# Side-chain replacements in a minibinder against an Amborella C2 domain-containing protein

The target is a C2 domain-containing protein from Amborella trichopoda.

Target sequence: MKILEVILTLKSRQATWPKKIYTVLSVQQKNLKTKIIKTNQDDFDWTGKFVFLVEDSFLIKPDTFMTLKIYHARRLLRDELLGYARTPVTNVMVFEDWGFLSLHASGPSGVPRGLVNFSMALWPAGCATGEFLKGREGMDFYGL

Starting binder sequence: ENYEYTQKIEKLSEDRYRIIVELKEPLGDRENVAIVVKNPKGEKIPLKPDTEITVTPLPDGKLEVDIGNLKEPLGDVVFNFFRAQ

In silico complex, binder last:
């Protein structure tokens, strides 16, 4: 078992965002859904930390993915999928502990939605402390 | 495979830096990129509980790399850029 730590950053400079969004980050059978993210500030800057407990076998399979979905939260209408990005979890093995991914997000019809940036880190489960299993000031925390 | 790049480092505070990175070869359409940060000796910058690193694409095609809560002085850094799936 390993701990997969993923930090997603969303900024106003990366895309045109609807006023209210949320994200769902999925690894294996775990789906981590964020609270509503309000984007209507001129210098919007949101960071979220996602922590997954993953089996070692999952990390070496080329057909296993981390999937990001970004939704427009709408009060009177169905939530709308704005963007989708997917990458093999095996990319984390290139990082030798931790690194970054810049992924192209696509809309439902394949329309480009811009780049999304992740930091990714692997930790041994036995080395995990409360220190990095919690959010930092100004950072939302999801998982475990 | 490493991409050639240039960088400009701006110190924002005692423990926070902004690095503007310009890749010599622009990213291809729909190209995903993996990024590793090392010191000049080729060693990974150690993961620390408080260190923050974010990468933000800029409108002019450059990359903004923000490093915060750095526990030791920022020396020369080497970026390794890889194609990702």
């Amino acid at each position: 078992m390993k701990i997969l730590e993923v930090i997603l950053t969303l900024k106003s400079r990366q895309a045109t965002w609807p006023k209210k969004i949320y994200t769902v980050l999925s690894v294996q059978q775990k789906n981590l859904k964020t609270k509503i993210i309000k984007t209507n500030q001129d210098d919007f800057d949101w960071t979220g930390k996602f922590v997954f407990l993953v089996e070692d076998s999952f990390l070496i399979k080329p057909d296993t993915f981390m999937t990001l979905k970004i939704y427009h939260a709408r009060r009177l209408l169905r939530d709308e999928l704005l963007g989708y990005a997917r990458t093999p979890v095996t990319n984390v093995m290139v990082f030798e502990d931790w690194g970054f991914l810049s992924l192209h997000a696509s809309g439902p019809s394949g329309v480009p939605r811009g780049l999304v940036n992740f930091s990714m880190a692997l930790w041994p489960a036995g080395c995990a402390t409360g220190e990095f299993l919690k959010g930092r000031e100004g950072m939302d925390f999801y998982g475990l | 495979e490493n991409y050639e790049y240039t960088q400009k480092i701006e110190k924002l505070s005692e423990d926070r830096y902004r690095i503007i990175v310009e890749l010599k070869e622009p990213l291809g359409d729909r190209e995903n990129v993996a990024i590793v940060v090392k010191n000049p000796k080729g060693e990974k910058i150690p993961l620390k509980p408080d260190t923050e690193i974010t990468v933000t694409p800029l409108p002019d095609g450059k990359l903004e790399v923000d490093i915060g809560n750095l526990k030791e002085p920022l020396g020369d850094v080497v970026f390794n850029f890889f194609r990702a799936q």

All structures and binding outcomes here are computed predictions, and none has been measured.

## Candidate 1: P to D at position 57, E to R at position 64

These replacements leave predicted affinity about level with that of the parent, the best design so far, which here is the starting binder. Binder D57 rests against target L115 as the proline did. Reversing the charge at position 64 removes a salt bridge to target R13, and the binder shifts. That bridge seems dispensable, though new contacts elsewhere may compensate. Neither replacement is kept.

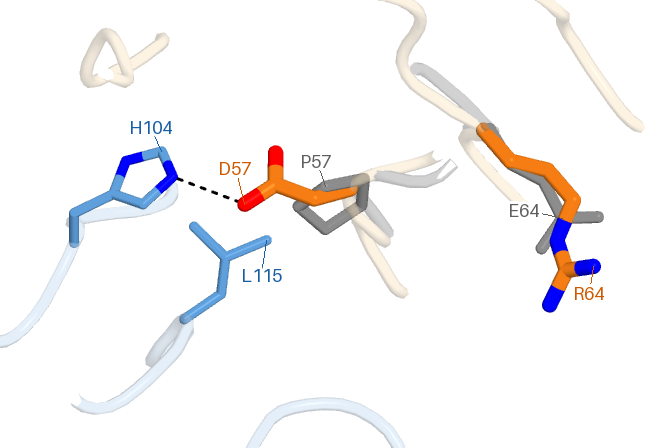
P to D at position 57 and E to R at position 64 with target H104 and L115, the old binder overlaid on the new pose (old side chains gray, new ones orange, target residues blue). In every panel, a dashed line is a polar contact in that particular model; the description keeps to bonds found in a majority of the models.

## Candidate 2: N to T at position 32, P to T at position 57

This candidate looks like a worse binder than the parent in the prediction and is dropped. The parent's N32 lies against target L103 and hydrogen-bonds to the backbone of target H104, while its P57 touches target L115. The candidate cannot be placed reliably, so what either threonine does is unknown.

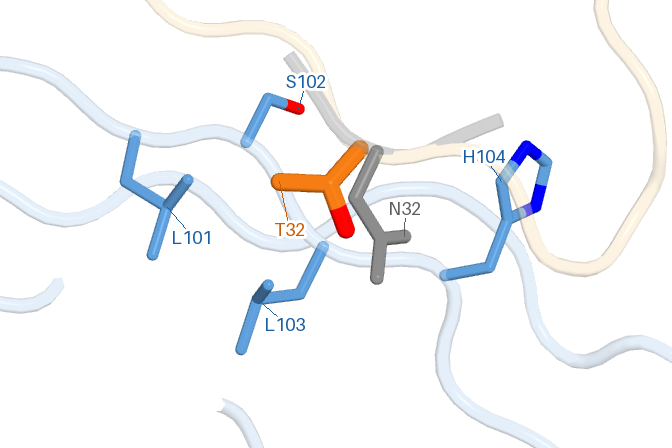
N to T at position 32, with target L101, S102, L103 and H104.

## Candidate 3: P to I at position 46, L to M at position 47

For this pair, the computed verdict is essentially unchanged binding. Binder position 46 goes from grazing target W98 to grazing target D97, and M47 only brushes W98, where leucine sat firmly. The binder shifts, trading some hydrogen bonds for packing elsewhere, perhaps an even exchange. The parent stays.

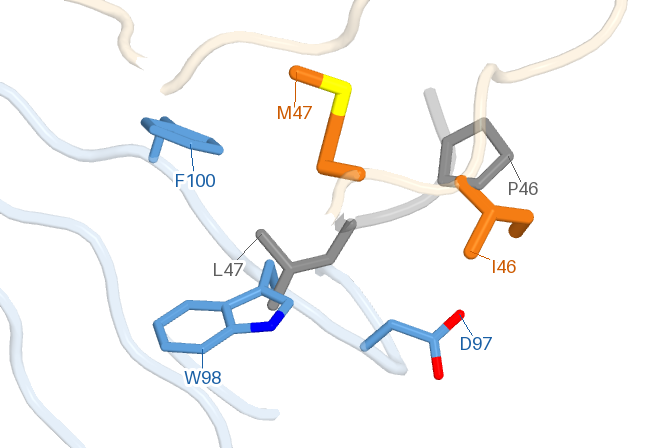
P to I at position 46 and L to M at position 47, overlaid beside target D97, W98 and F100.

## Candidate 4: I to M at position 35, P to F at position 46

There is reason to expect weaker binding from these replacements, and both are discarded. The parent's I35 pairs its backbone with target F100 and packs against that residue, while its P46 skims target W98. Methionine is more flexible than isoleucine, and losing proline can loosen a loop, but without a dependable model of the complex these explanations remain guesses.

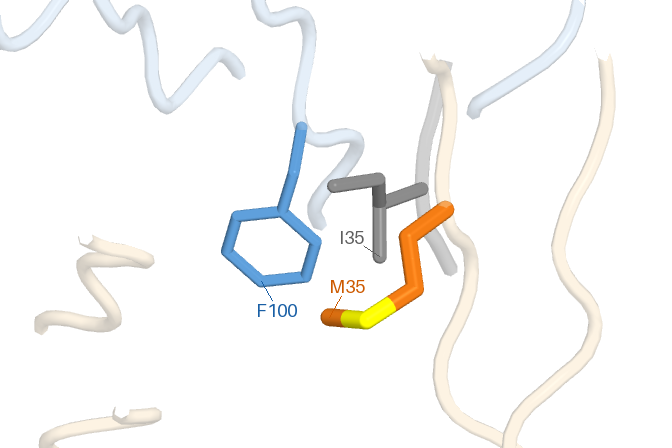
I to M at position 35, with target F100.

## Candidate 5: E to L at position 31, V to L at position 55

My read on these two leucines is a large predicted gain in affinity. Binder position 31 keeps its backbone hydrogen bond to target H104. Position 55 gives up a backbone hydrogen bond to target N117 and instead packs against target F100 and S102, plausibly because leucine reaches farther than valine.

The binder also shifts: its L47 now pairs backbones with target W98, and its P46 settles against target D97 and W98. Neither replacement can take the credit alone, and both pass into the new parent.

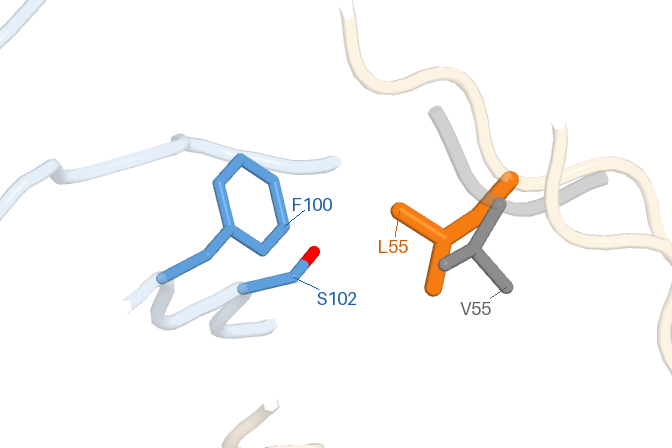
V to L at position 55, overlaid beside target F100 and S102.

## Candidate 6: N to M at position 32

This single replacement sharply lowers predicted affinity and is not kept. The hydrogen bond from binder N32 to the backbone of target H104 disappears, and methionine lies against target N91, V94, F95 and L101 in a different binding arrangement. Its side chain cannot reproduce the amide's hydrogen bonding, which probably helps hold the binder's strand in register.

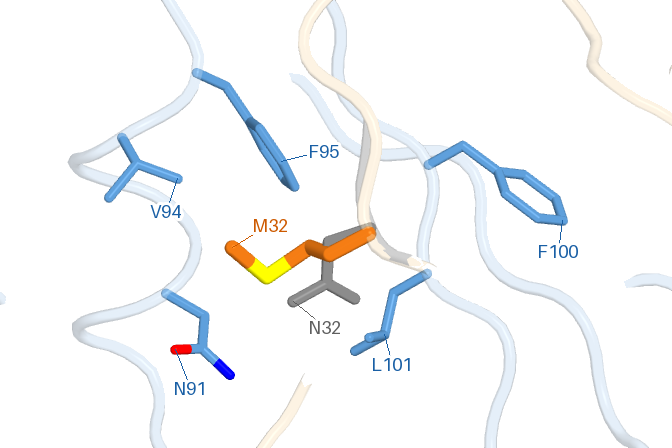
N to M at position 32, overlaid beside target N91, V94, F95, F100 and L101.

## Candidate 7: R to Q at position 30, F to S at position 82

As modelled, this candidate looks neither better nor worse than the parent, which stays. Binder Q30 still touches target H104 but exchanges a hydrogen bond to target S106 for contact with P112. Binder F82 was nestled among target T87, N91, L101 and L103, whereas serine only hydrogen-bonds to N91. The contacts do not readily explain why losing so much packing costs so little.

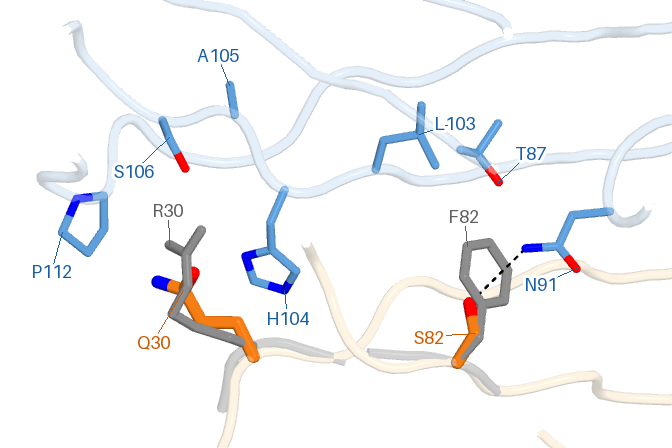
R to Q at position 30 and F to S at position 82, with target residues including N91, L103, H104 and S106.

## Candidate 8: L to Y at position 47, P to D at position 49

The call here is weakened predicted binding, so the parent is retained. Binder Y47 reaches target E5, A121 and W123 but loses the backbone pairing with target W98. Binder D49 abandons proline's packing against target I7 and S119, forming a salt bridge with target R136 while approaching the similarly charged E5. Lost pairing and repulsion may outweigh the new salt bridges here and elsewhere.

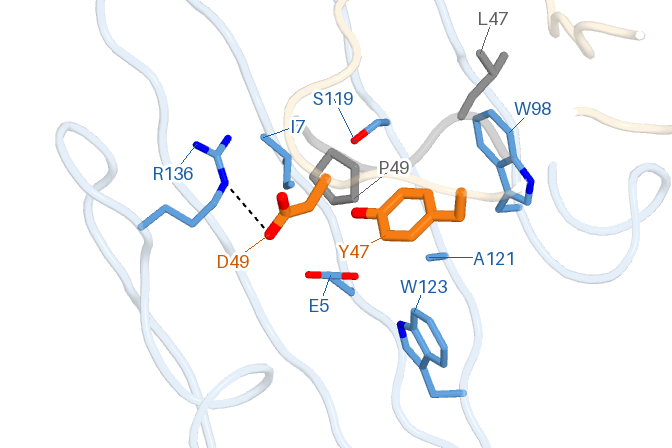
L to Y at position 47 and P to D at position 49, overlaid beside target residues including E5, I7, W98 and R136.

## Candidate 9: R to K at position 30, V to L at position 33

Expect these replacements to make binding neither stronger nor weaker. Binder K30 stays against target H104 without arginine's hydrogen bond to target S106, again suggesting that this bond matters little. Position 33 pairs with target S102 through its backbone, which leucine does just as valine did. Neither change is carried forward.

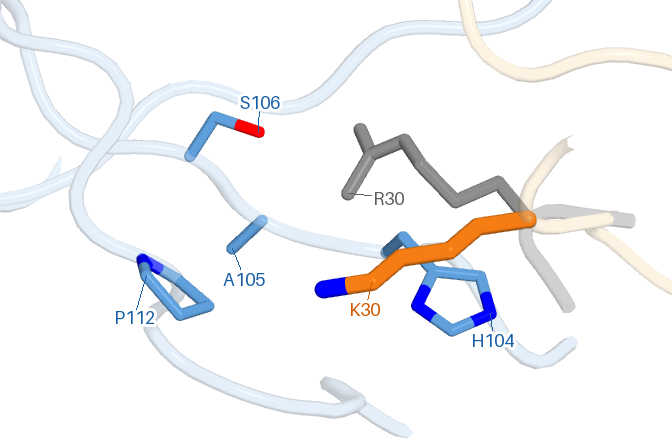
R to K at position 30, with target H104, A105, S106 and P112.

## Candidate 10: V to T at position 33, I to L at position 35

I read this prediction as a probable gain in affinity, and the candidate becomes the parent. Binder T33 and L35 preserve the backbone pairing with target S102 and F100, respectively, and binder A84 gains contact with target H104. Leucine branches farther from the backbone than isoleucine and may fit against F100 better, but the nearly identical contacts leave the cause open.

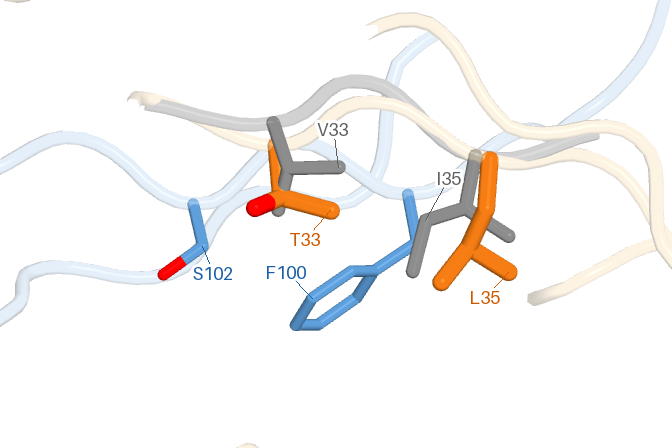
V to T at position 33 and I to L at position 35, with target F100 and S102.

## Candidate 11: T to M at position 33, I to M at position 53

Together, the methionines lower predicted affinity and are set aside. Binder M33 stays paired with target S102 and adds contact with target F100, which position 53 touches before and after. Binder A84 loses target H104. Since binder L35 and L55 already adjoin F100 in the parent, long, flexible chains may crowd that site.

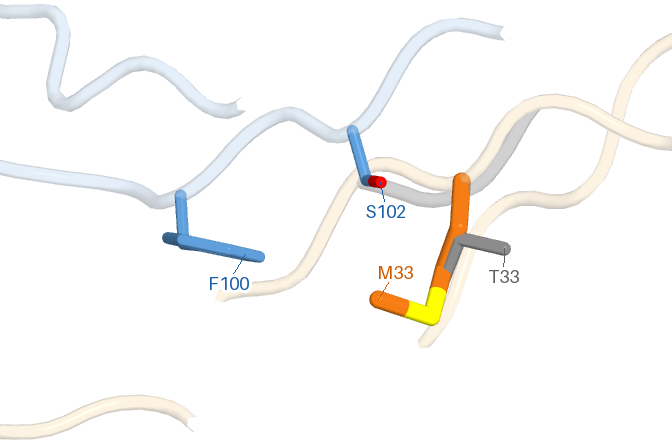
T to M at position 33, with target F100 and S102.

## Candidate 12: K to F at position 48, L to T at position 55

This candidate is modelled as a poorer binder than the parent and goes no further. Binder K48 leaned on target W98, but phenylalanine finds no lasting partner. The smaller, polar T55 hydrogen-bonds to target S102 instead of covering target F100, and binder L47 loses its backbone pairing with W98. Either replacement could be responsible.

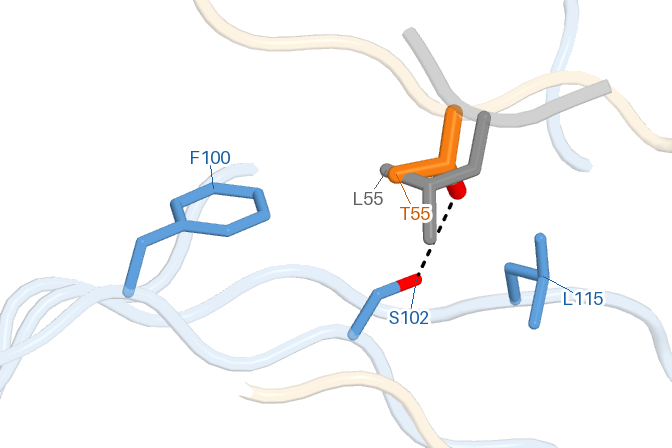
L to T at position 55, with target F100, S102 and L115.

## Candidate 13: N to I at position 32, K to S at position 48

The computed verdict on this pair is greatly weakened binding, and the parent stands. No trustworthy arrangement emerges. Isoleucine lacks the amide that binder N32 offers the backbone of target H104, and serine lacks the long chain that binder K48 lays against target W98. The result fits the earlier losses at position 32, though position 48 may contribute.

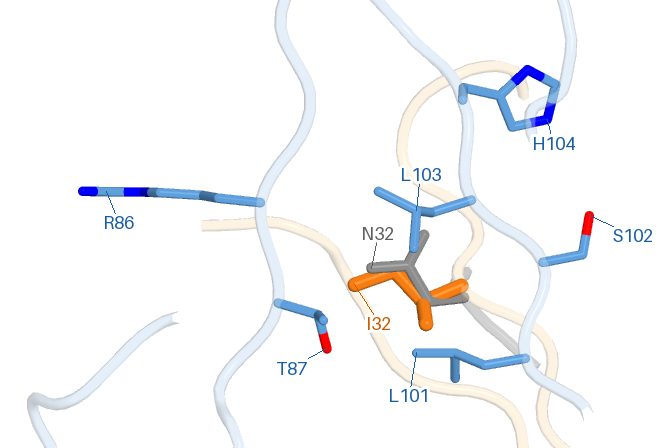
N to I at position 32, with target residues including L101, S102, L103 and H104.

## Candidate 14: Q to K at position 85

There is little reason to expect this replacement to alter binding. The binder's terminal glutamine rests on target F65 and P88, while lysine merely grazes target Y84. Chain ends are often mobile, so those contacts may be worth little. The glutamine stays.

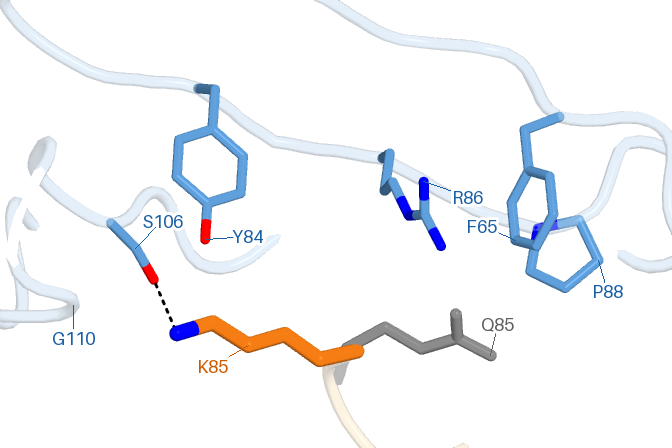
Q to K at position 85, with target residues including F65, Y84 and P88.

## Candidate 15: L to F at position 35, A to L at position 84

My reading of the prediction is a probable loss in affinity, so neither is adopted. Binder F35 keeps both backbone pairing and packing with target F100, and binder L84 touches target H104 as alanine did. Binder R30 trades its bond to target S106 for contact with P112. The larger side chains may fit less comfortably, but the contacts show no clear cause.

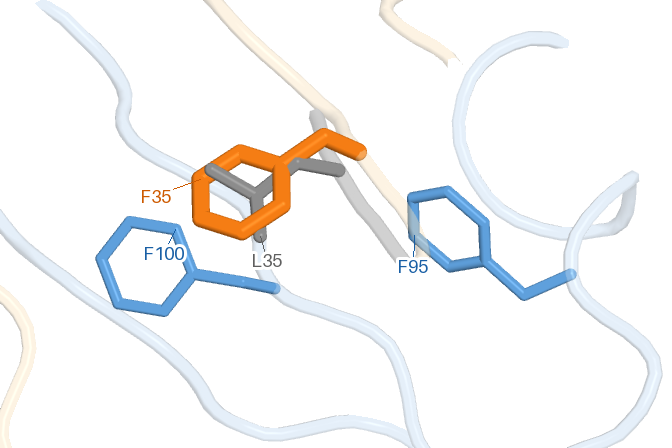
L to F at position 35, with target F95 and F100.

## Candidate 16: L to F at position 31, L to K at position 35

These replacements cut predicted affinity steeply and are rejected. Binder position 31 loses its backbone hydrogen bond to target H104 and meets target L115 instead. Binder K35 still touches target F100 and hydrogen-bonds to target S102, but no longer pairs backbones with F100. As the binder shifts, its L47 also unpairs from target W98. Disrupted backbone pairing is the likely explanation.

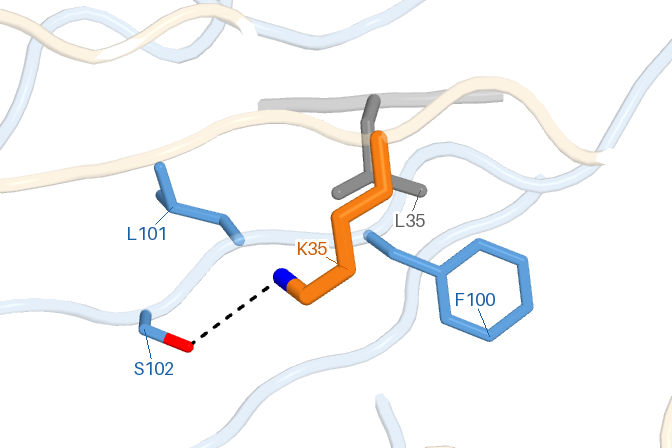
L to K at position 35, with target F100, L101 and S102.

## Candidate 17: K to L at position 44

This candidate looks like a better binder than the parent in the prediction, and it is kept. Binder K44 only skirted target E96 and D97, whereas leucine packs against D97. Lysine might seem the natural partner for acidic residues, but it made no steady salt bridge in the parent. A less flexible side chain that actually meets the surface may be worth more.

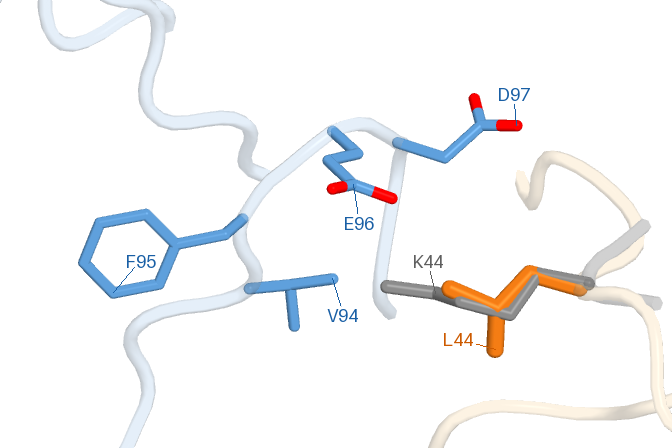
K to L at position 44, with target V94, F95, E96 and D97.

## The resulting design

Candidate 17 is the best overall, carrying L31, T33, L35, L44 and L55. It is predicted to bind far better than the starting binder, with a confidently modelled interface.

Final binder sequence: ENYEYTQKIEKLSEDRYRIIVELKEPLGDRLNTALVVKNPKGELIPLKPDTEITLTPLPDGKLEVDIGNLKEPLGDVVFNFFRAQ

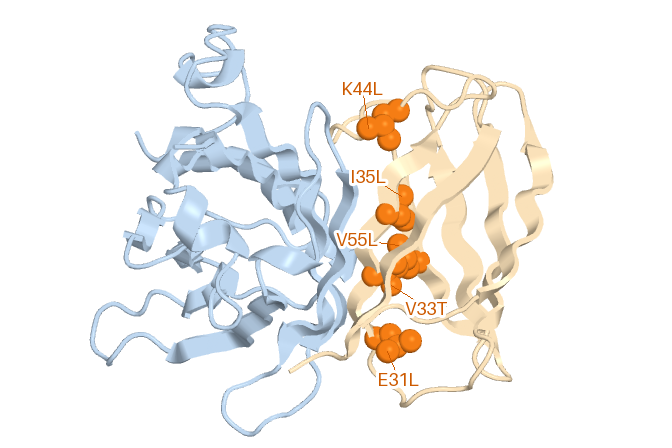
The final complex, with the target pale blue, the binder pale orange and side chains that differ from the start as orange spheres.

## What this target wants from a binder

The predictions favor backbone hydrogen bonds from binder positions 31, 33, 35 and 47 to target H104, S102, F100 and W98, respectively. They also favor asparagine at binder position 32, where every candidate with a replacement fares worse.

Around target F100, they prefer medium-sized aliphatic side chains, as in binder L35, L47, I53 and L55, with threonine at position 33, although this evidence comes from paired replacements. Beside target D97 and W98, they favor leucine at binder position 44 and retaining K48, which also forms a salt bridge with target E131 in the final design. Binder positions 30, 64, 82 and 85 appear more tolerant.

The changes to avoid, by these predictions, are losing the amide at position 32, placing long, aromatic or charged side chains at 35, bringing an acid near target E5, and gaining side-chain contacts at the expense of backbone pairing.